Reshaping a nanobody against a HesB family protein

The surface our nanobody covers on this HesB family protein from Cytophagales is mostly beta strand, bordered by loops and short stretches of helix. It mixes hydrophobic and charged side chains, and the binder meets it with its CDR3 loop and part of its framework.

The target: MKLPLTVTSEALEATRQIIASKQIPKKYGLRIGIRGKGCAGSQQFLLGFDTATEQDHEYTLEGLPVYIDKAHLMYVIGLELAYETDDEGNQGFTFNNPKG

The starting nanobody: QVQLVESGGGLVQAGGSLRLSCAASGFTFSVWRMEWYRQAPGKEREGVAEISPDGHGTRYADSVKGRFTISRDNAKNTVYLQMNSLKPEDTAVYYCNVQEGNGKGPDIDYWGQGTQVTVSA

In silico complex, binder last:
Amino acid sequence: MKLPLTVTSEALEATRQIIASKQIPKKYGLRIGIRGKGCAGSQQFLLGFDTATEQDHEYTLEGLPVYIDKAHLMYVIGLELAYETDDEGNQGFTFNNPKG
Amino acid sequence: QVQLVESGGGLVQAGGSLRLSCAASGFTFSVWRMEWYRQAPGKEREGVAEISPDGHGTRYADSVKGRFTISRDNAKNTVYLQMNSLKPEDTAVYYCNVQEGNGKGPDIDYWGQGTQVTVSA
């Protein structure tokens, strides 16, 4: 299936570097979605390493497995996962909305 | 190698108890908050319990307060979930989780493979 959001080249490379440095097992892929209700009840975008479940749409991005829970798809469609540097030189992932 | 391995799930009758364990490796366990989540069929994954790095701060979902207890043993890199007075609605796959970050961007979640808990009426 075609990935429903954009992952920039920088974000993909940063993901591969984490996989290598943390030695993430090959059965794991990148989970993109919404953090479910935590004990505090707040929701945020989720980026993590996880195995697939039956609730997931499964994608492959240049050899990287990507998992998105079917219930999360509508929240992430059309977004951009980027890897950016802030004004202080710190680097990290960002979810951007190109339309707004 | 970052790993989280849950164990202790199984089939239990309503009113029964189970104790889940999550063995962690590949990161500095004692400095991070640890969490348990669960996912019932057809439902989103939801938070169940969380515990501070030193083990003294805990928080629970309303649906499990008074029945479930989270604890940790930093010497063994293990977090536990004691589940008492189990109900059929507690049936789910239970996942151990850590959110590891360094202050820039979203924290990165690392999930275990989960352990099935089935509570029969």
């Amino acid at each position: 299936m075609k990935l429903p959001l954009t992952v920039t080249s920088e974000a993909l490379e940063a993901t591969r570097q984490i996989i290598a440095s943390k030695q993430i097992p090959k059965k794991y892929g990148l989970r993109i979605g919404i953090r479910g209700k935590g004990c505090a009840g707040s929701q945020q975008f989720l980026l993590g390493f996880d195995t697939a479940t039956e609730q997931d749409h499964e994608y492959t991005l240049e050899g990287l497995p990507v998992y998105i829970d079917k219930a999360h798809l509508m929240y992430v469609i059309g977004l951009e996962l980027a890897y950016e540097t802030d004004d202080e030189g710190n680097q990290g992932f960002t979810f951007n909305n190109p339309k707004g | 190698q970052v790993q989280l391995v849950e164990s202790g799930g199984g089939l239990v009758q309503a009113g029964g108890s189970l104790r889940l364990s999550c063995a962690a490796s590949g990161f500095t366990f004692s400095v991070w908050r640890m969490e348990w989540y669960r996912q019932a069929p057809g439902k989103e994954r939801e938070g169940v319990a969380e515990i501070s790095p030193d083990g003294h701060g805990t928080r629970y979902a309303d649906s499990v307060k008074g029945r479930f207890t989270i604890s940790r043993d930093n010497a063994k890199n293990t977090v536990y979930l004691q589940m008492n007075s189990l109900k059929p609605e507690d049936t789910a796959v239970y996942y151990c989780n850590v959110q590891e970050g360094n202050g820039k961007g979203p924290d990165i979640d690392y999930w275990g493979q989960g352990t099935q808990v089935t509570v029969s009426a």

Every structure and effect we discuss is computed, and nothing is measured. Numbering is sequential along each chain, with no antibody scheme. Mutations are always in the binder, and the residues they touch are the target's.

We begin in CDR3 with I to K at position 108, where the isoleucine rests on L47, F49 and F93. The binder bearing this lysine is predicted to engage the target far less tightly than the running best, our starting design. No reliable pose emerges, probably because burying a charge among hydrophobic side chains is costly.

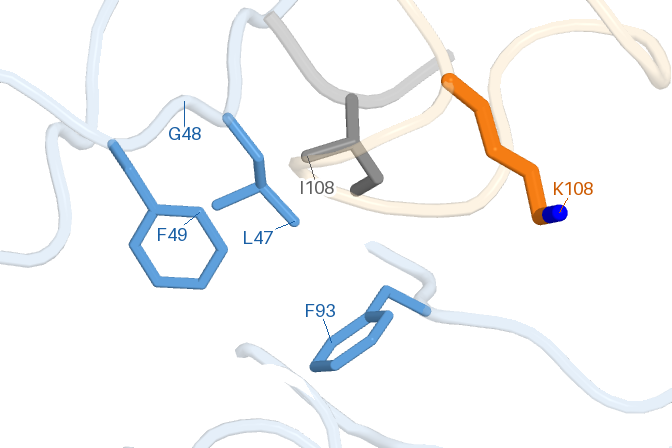
I to K at position 108 beside target L47, F49 and F93, with the old side chain gray, the new orange and the target blue. Each close-up shows one of several predicted models, with close polar atoms joined by dashes; the text goes by what most predictions agree on, which may be fewer bonds.

Next door is D to N at position 107, where the aspartate only grazes L47. This mutant is expected to bind on par with the running best. The asparagine brushes R35 and L47, apparently too lightly for the lost charge to matter.

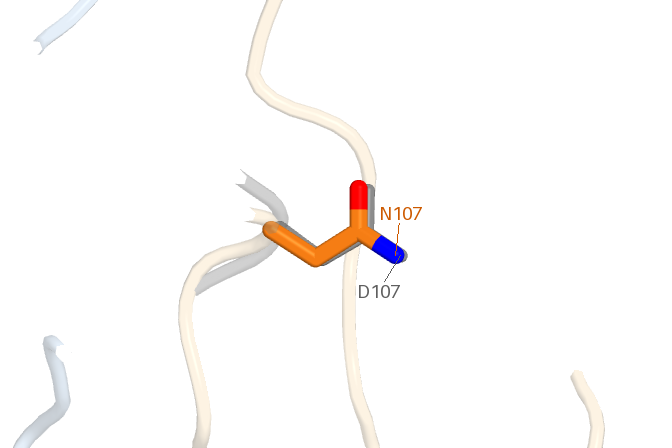
D to N at position 107, with no target residue close enough to draw.

Now take K to Y at position 104, whose lysine lies against D86, Q91 and G92. Judged against the running best, the modelled hold is neither firmer nor looser. The tyrosine touches and hydrogen-bonds to N90 instead, which looks like an even trade.

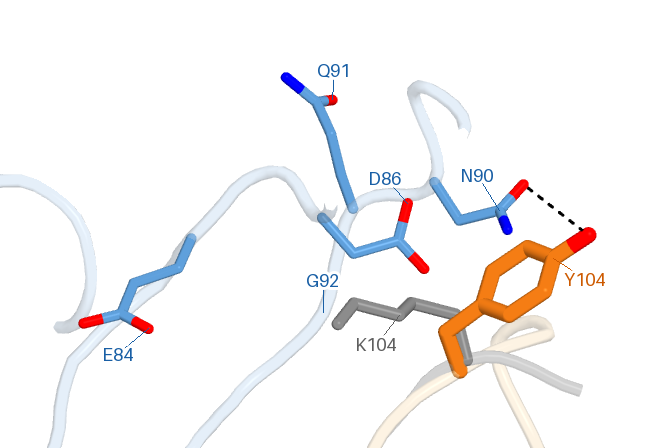
K to Y at position 104, near target D86, N90, Q91 and G92.

Consider Y to L at position 110, where the tyrosine leans on I24 and F49. Compared with the running best, leucine produces far looser predicted binding. The model finds no convincing pose. Leucine is hydrophobic too, so the site may need the breadth of a ring.

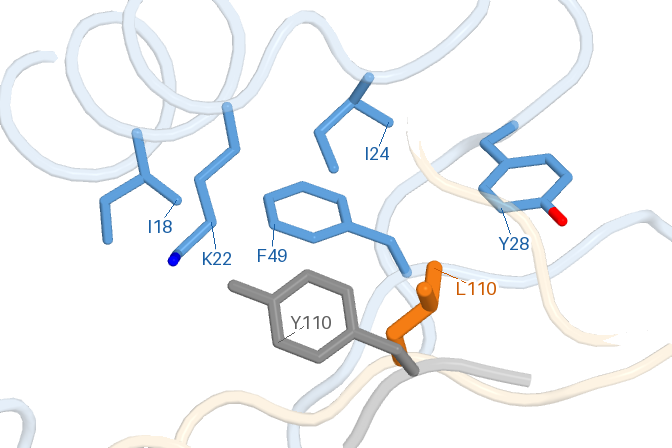
Y to L at position 110, near target I24, Y28 and F49.

We pair K to H at position 104 with Y to F at position 110. The lysine meets D86, Q91 and G92, and the tyrosine meets I24 and F49. This binder is predicted to engage more tightly than the running best, and both mutations carry forward. Histidine keeps the lysine's contacts and hydrogen-bonds to T94, while phenylalanine adds P25 and Y28, perhaps settling more easily without a hydroxyl. We cannot divide the credit.

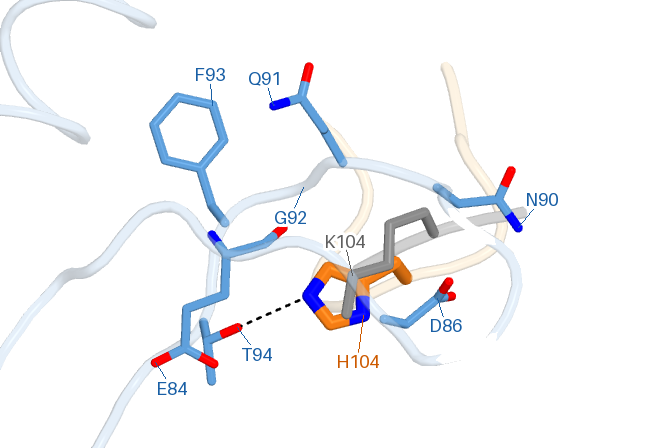
K to H at position 104, near target D86, Q91, G92 and T94.

Then comes D to G at position 109. The aspartate forms a salt bridge with R35, and its backbone hydrogen-bonds to L47 and F49. The mutant is predicted to bind more weakly than the running best. The backbone bonds survive, and the binder's E35 and Y37 take up the target's R35, but here they seem not to replace the original bridge fully.

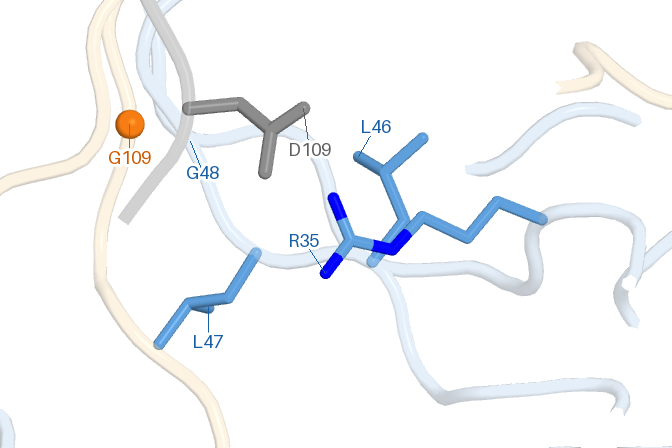
D to G at position 109, near target R35 and L47.

With E to W at position 100, we replace a glutamate that forms a salt bridge with K22. Against the running best, the computed hold is firmer, so the tryptophan stays. It lies across K22 and I24, and covering the lysine's hydrocarbon stem and the isoleucine may be worth more than an exposed ion pair.

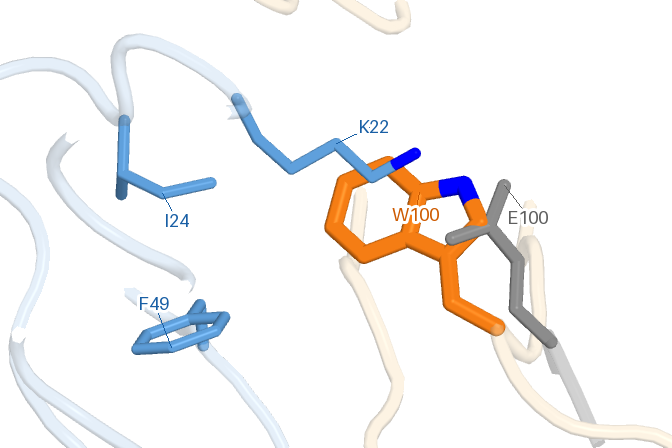
E to W at position 100, near target K22 and I24.

Now combine W to N at position 100 with D to G at position 109, replacing the ring on K22 and I24 and the acid paired with R35. Together they produce far looser predicted binding than the running best. Asparagine scarcely reaches K22, and glycine keeps only the backbone bonds. Both losses plausibly contribute.

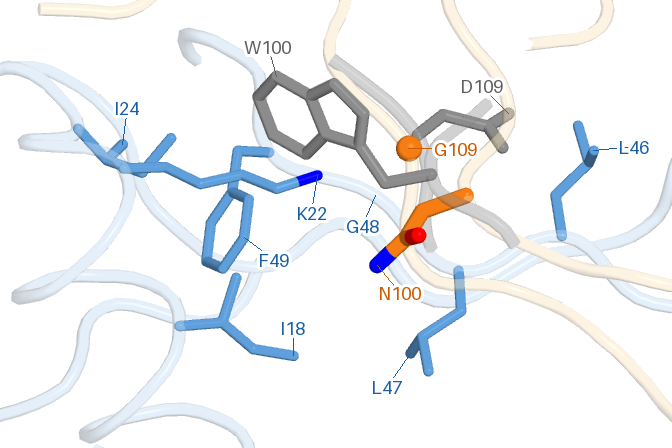
W to N at position 100 and D to G at position 109, near target K22, I24, L47 and F49.

We turn to I to Y at position 108, where the isoleucine now touches I18, L47, F49 and F93. The binder bearing tyrosine is expected to engage far less tightly than the running best. The pose shifts, and the ring meets I18, I24 and F49 but leaves L47 and F93. It is probably too bulky for the isoleucine's place.

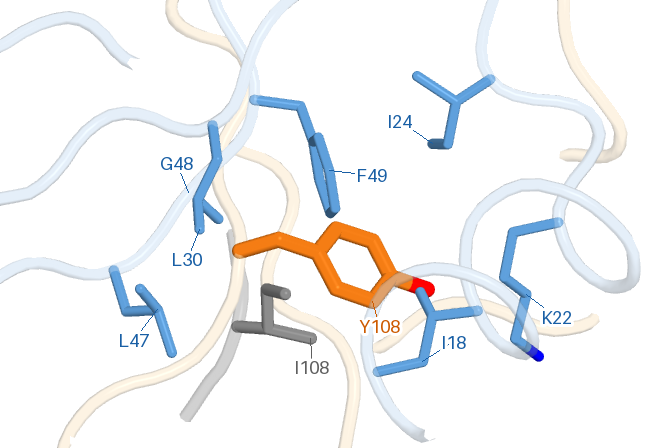
I to Y at position 108, near target I18, I24, L47 and F49.

Next is G to F at position 105, where the glycine makes no lasting contact. This mutant is predicted to bind more strongly than the running best, and it takes over. The ring spreads across D86, N90, Q91, G92 and T94. These are not hydrophobic residues, but the missing side chain at G92 likely leaves a flat place to lie.

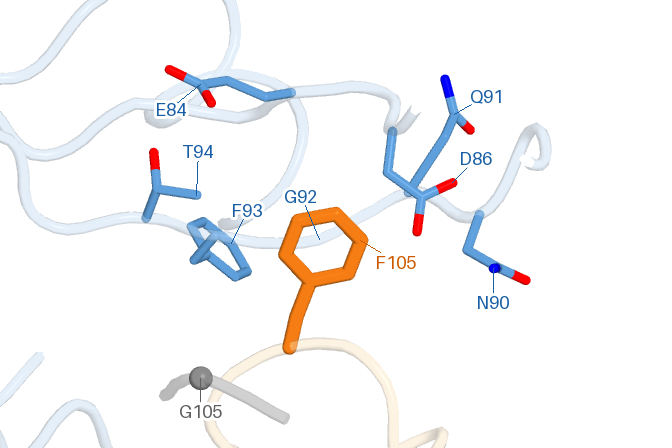
G to F at position 105, near target D86, N90, Q91, G92 and T94.

Here we join G to K at position 47, in the framework, with D to N at position 107. The glycine has a backbone hydrogen bond to K37, and the aspartate skims R35 and L47. The predicted hold is firmer than that of the running best, and both are kept. The lysine finds no steady partner, the asparagine grazes L47, and the binder's Q113 regains a hydrogen bond to K27. These contacts do not really explain the gain, and neither mutation can claim it alone.

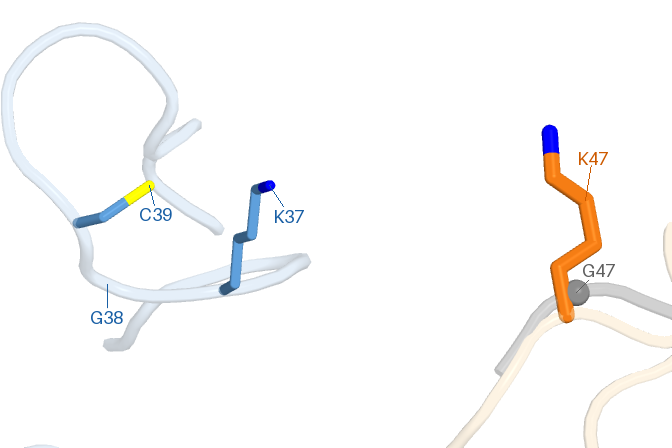
G to K at position 47, near target K37, G38 and C39.

Take F to H at position 105 with F to S at position 110. The first phenylalanine covers the patch around G92, and the second sits among I24, P25, Y28 and F49. The pair produces far looser computed binding than the running best. No dependable pose appears, probably because two hydrophobic contacts turn polar at once.

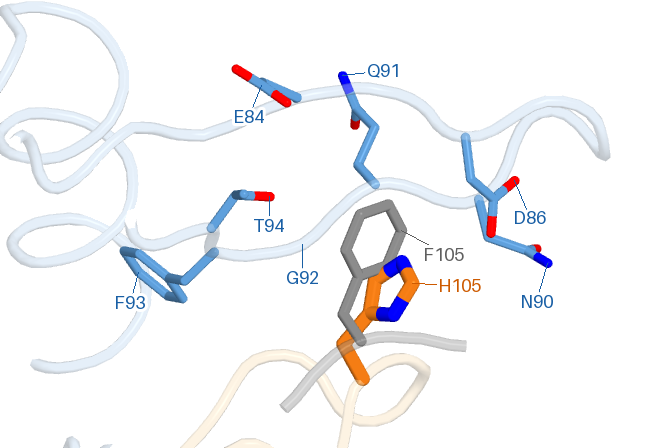
F to H at position 105, near target N90, G92 and T94.

At the same two sites, we try F to S at position 105 and F to E at position 110. This binder is predicted to engage far less tightly than the running best. It too lacks a credible pose. Serine likely covers too little, while glutamate brings charge into a hydrophobic cluster.

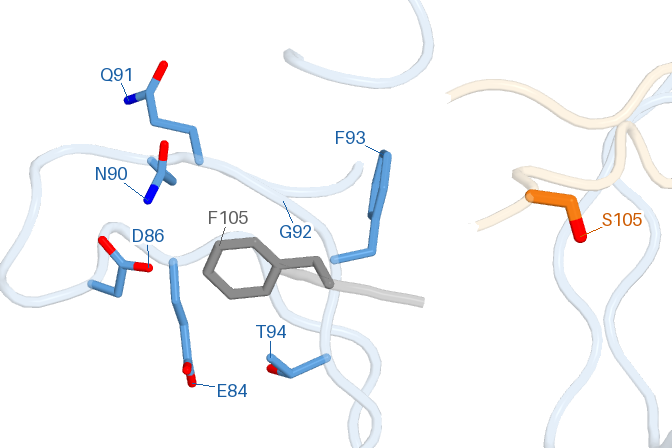
F to S at position 105, near target N90, G92 and T94, with the mutant laid onto the earlier design's pose.

Now F to L at position 105 comes alone, replacing the ring that spans D86, N90, Q91, G92 and T94. The mutant is expected to bind far more weakly than the running best. Leucine only brushes D86, and the binder's H104 loses a hydrogen bond to N90. This suggests that the patch needs a broad, flat face as well as hydrophobicity.

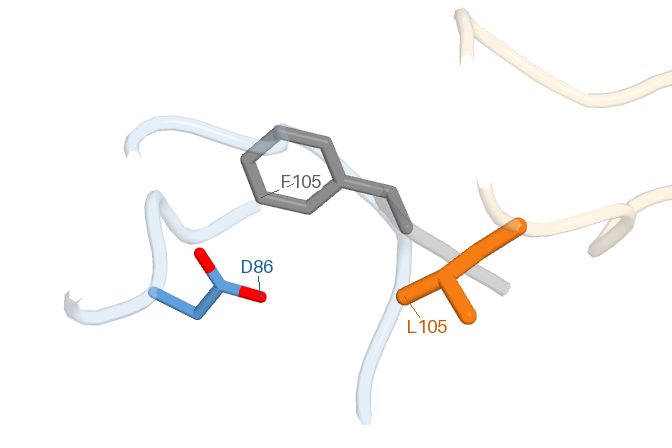
F to L at position 105, near target D86, with the old binder laid onto the new pose.

We revisit D to G at position 109, where the aspartate still pairs with R35. Judged against today's running best, the modelled hold is neither firmer nor looser, and we keep the aspartate. The backbone bonds persist, and the binder's E35 and Q99 engage the target's R35. Since E35 also stepped in earlier, the contacts only partly explain the difference, and the bridge's value seems to depend on its surroundings.

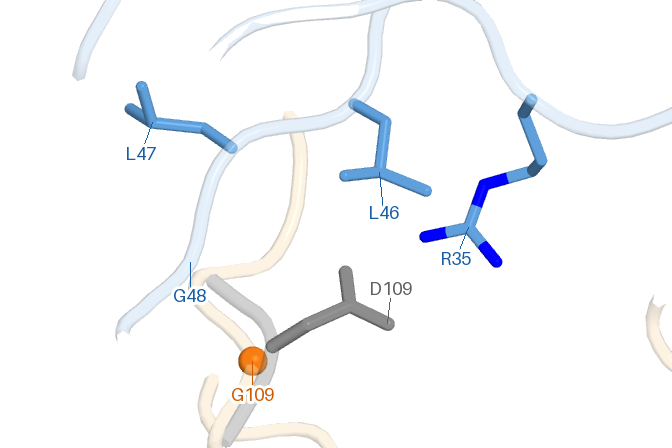
D to G at position 109, near target R35, L46 and L47.

Consider F to Y at position 105 with F to T at position 110, replacing the rings over G92 and beside Y28. Compared with the running best, they produce far looser predicted binding. No trustworthy pose forms. Losing the ring at 110 could suffice, as with leucine there, so tyrosine at 105 cannot be judged separately.

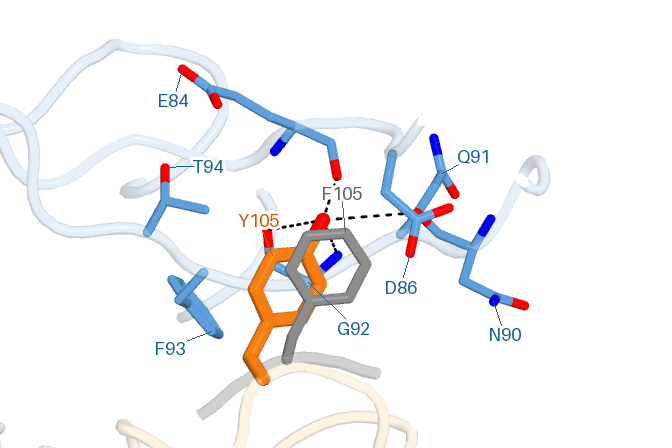
F to Y at position 105, near target N90, G92 and T94.

The best design overall carries K47, W100, H104, F105, N107 and F110. Its interface is confidently modelled, and it is predicted to bind far better than the start.

Its sequence: QVQLVESGGGLVQAGGSLRLSCAASGFTFSVWRMEWYRQAPGKEREKVAEISPDGHGTRYADSVKGRFTISRDNAKNTVYLQMNSLKPEDTAVYYCNVQWGNGHFPNIDFWGQGTQVTVSA

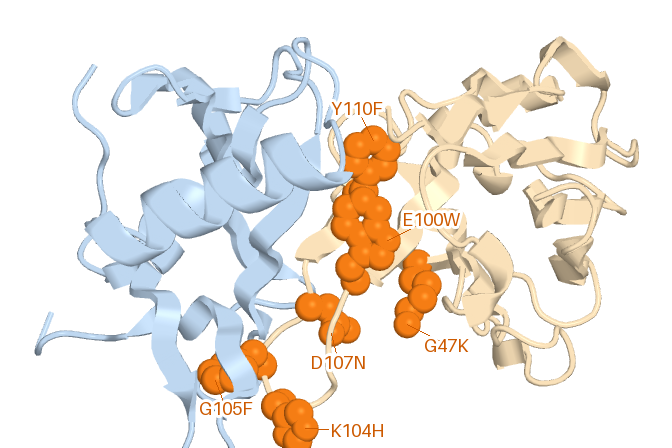
The final complex, with the target pale blue, the binder pale orange and the changed side chains as orange spheres.

So what does this target want? The predictions favor a CDR3 with closely fitted hydrophobic side chains: isoleucine at 108 against L47, F49 and F93, an aromatic ring at 110 beside I24 and Y28, tryptophan at 100 over K22 and I24, and phenylalanine at 105 across the G92 patch. Backbone hydrogen bonds from the binder's 109 and 111 to the strand carrying F49 hold the loop alongside, and aspartate is the safer choice at 109, facing R35. Positions 104 and 107 appear more tolerant. The predictions argue against charge or extra bulk at 108, and against trading the rings at 105 and 110 for leucine or small polar side chains.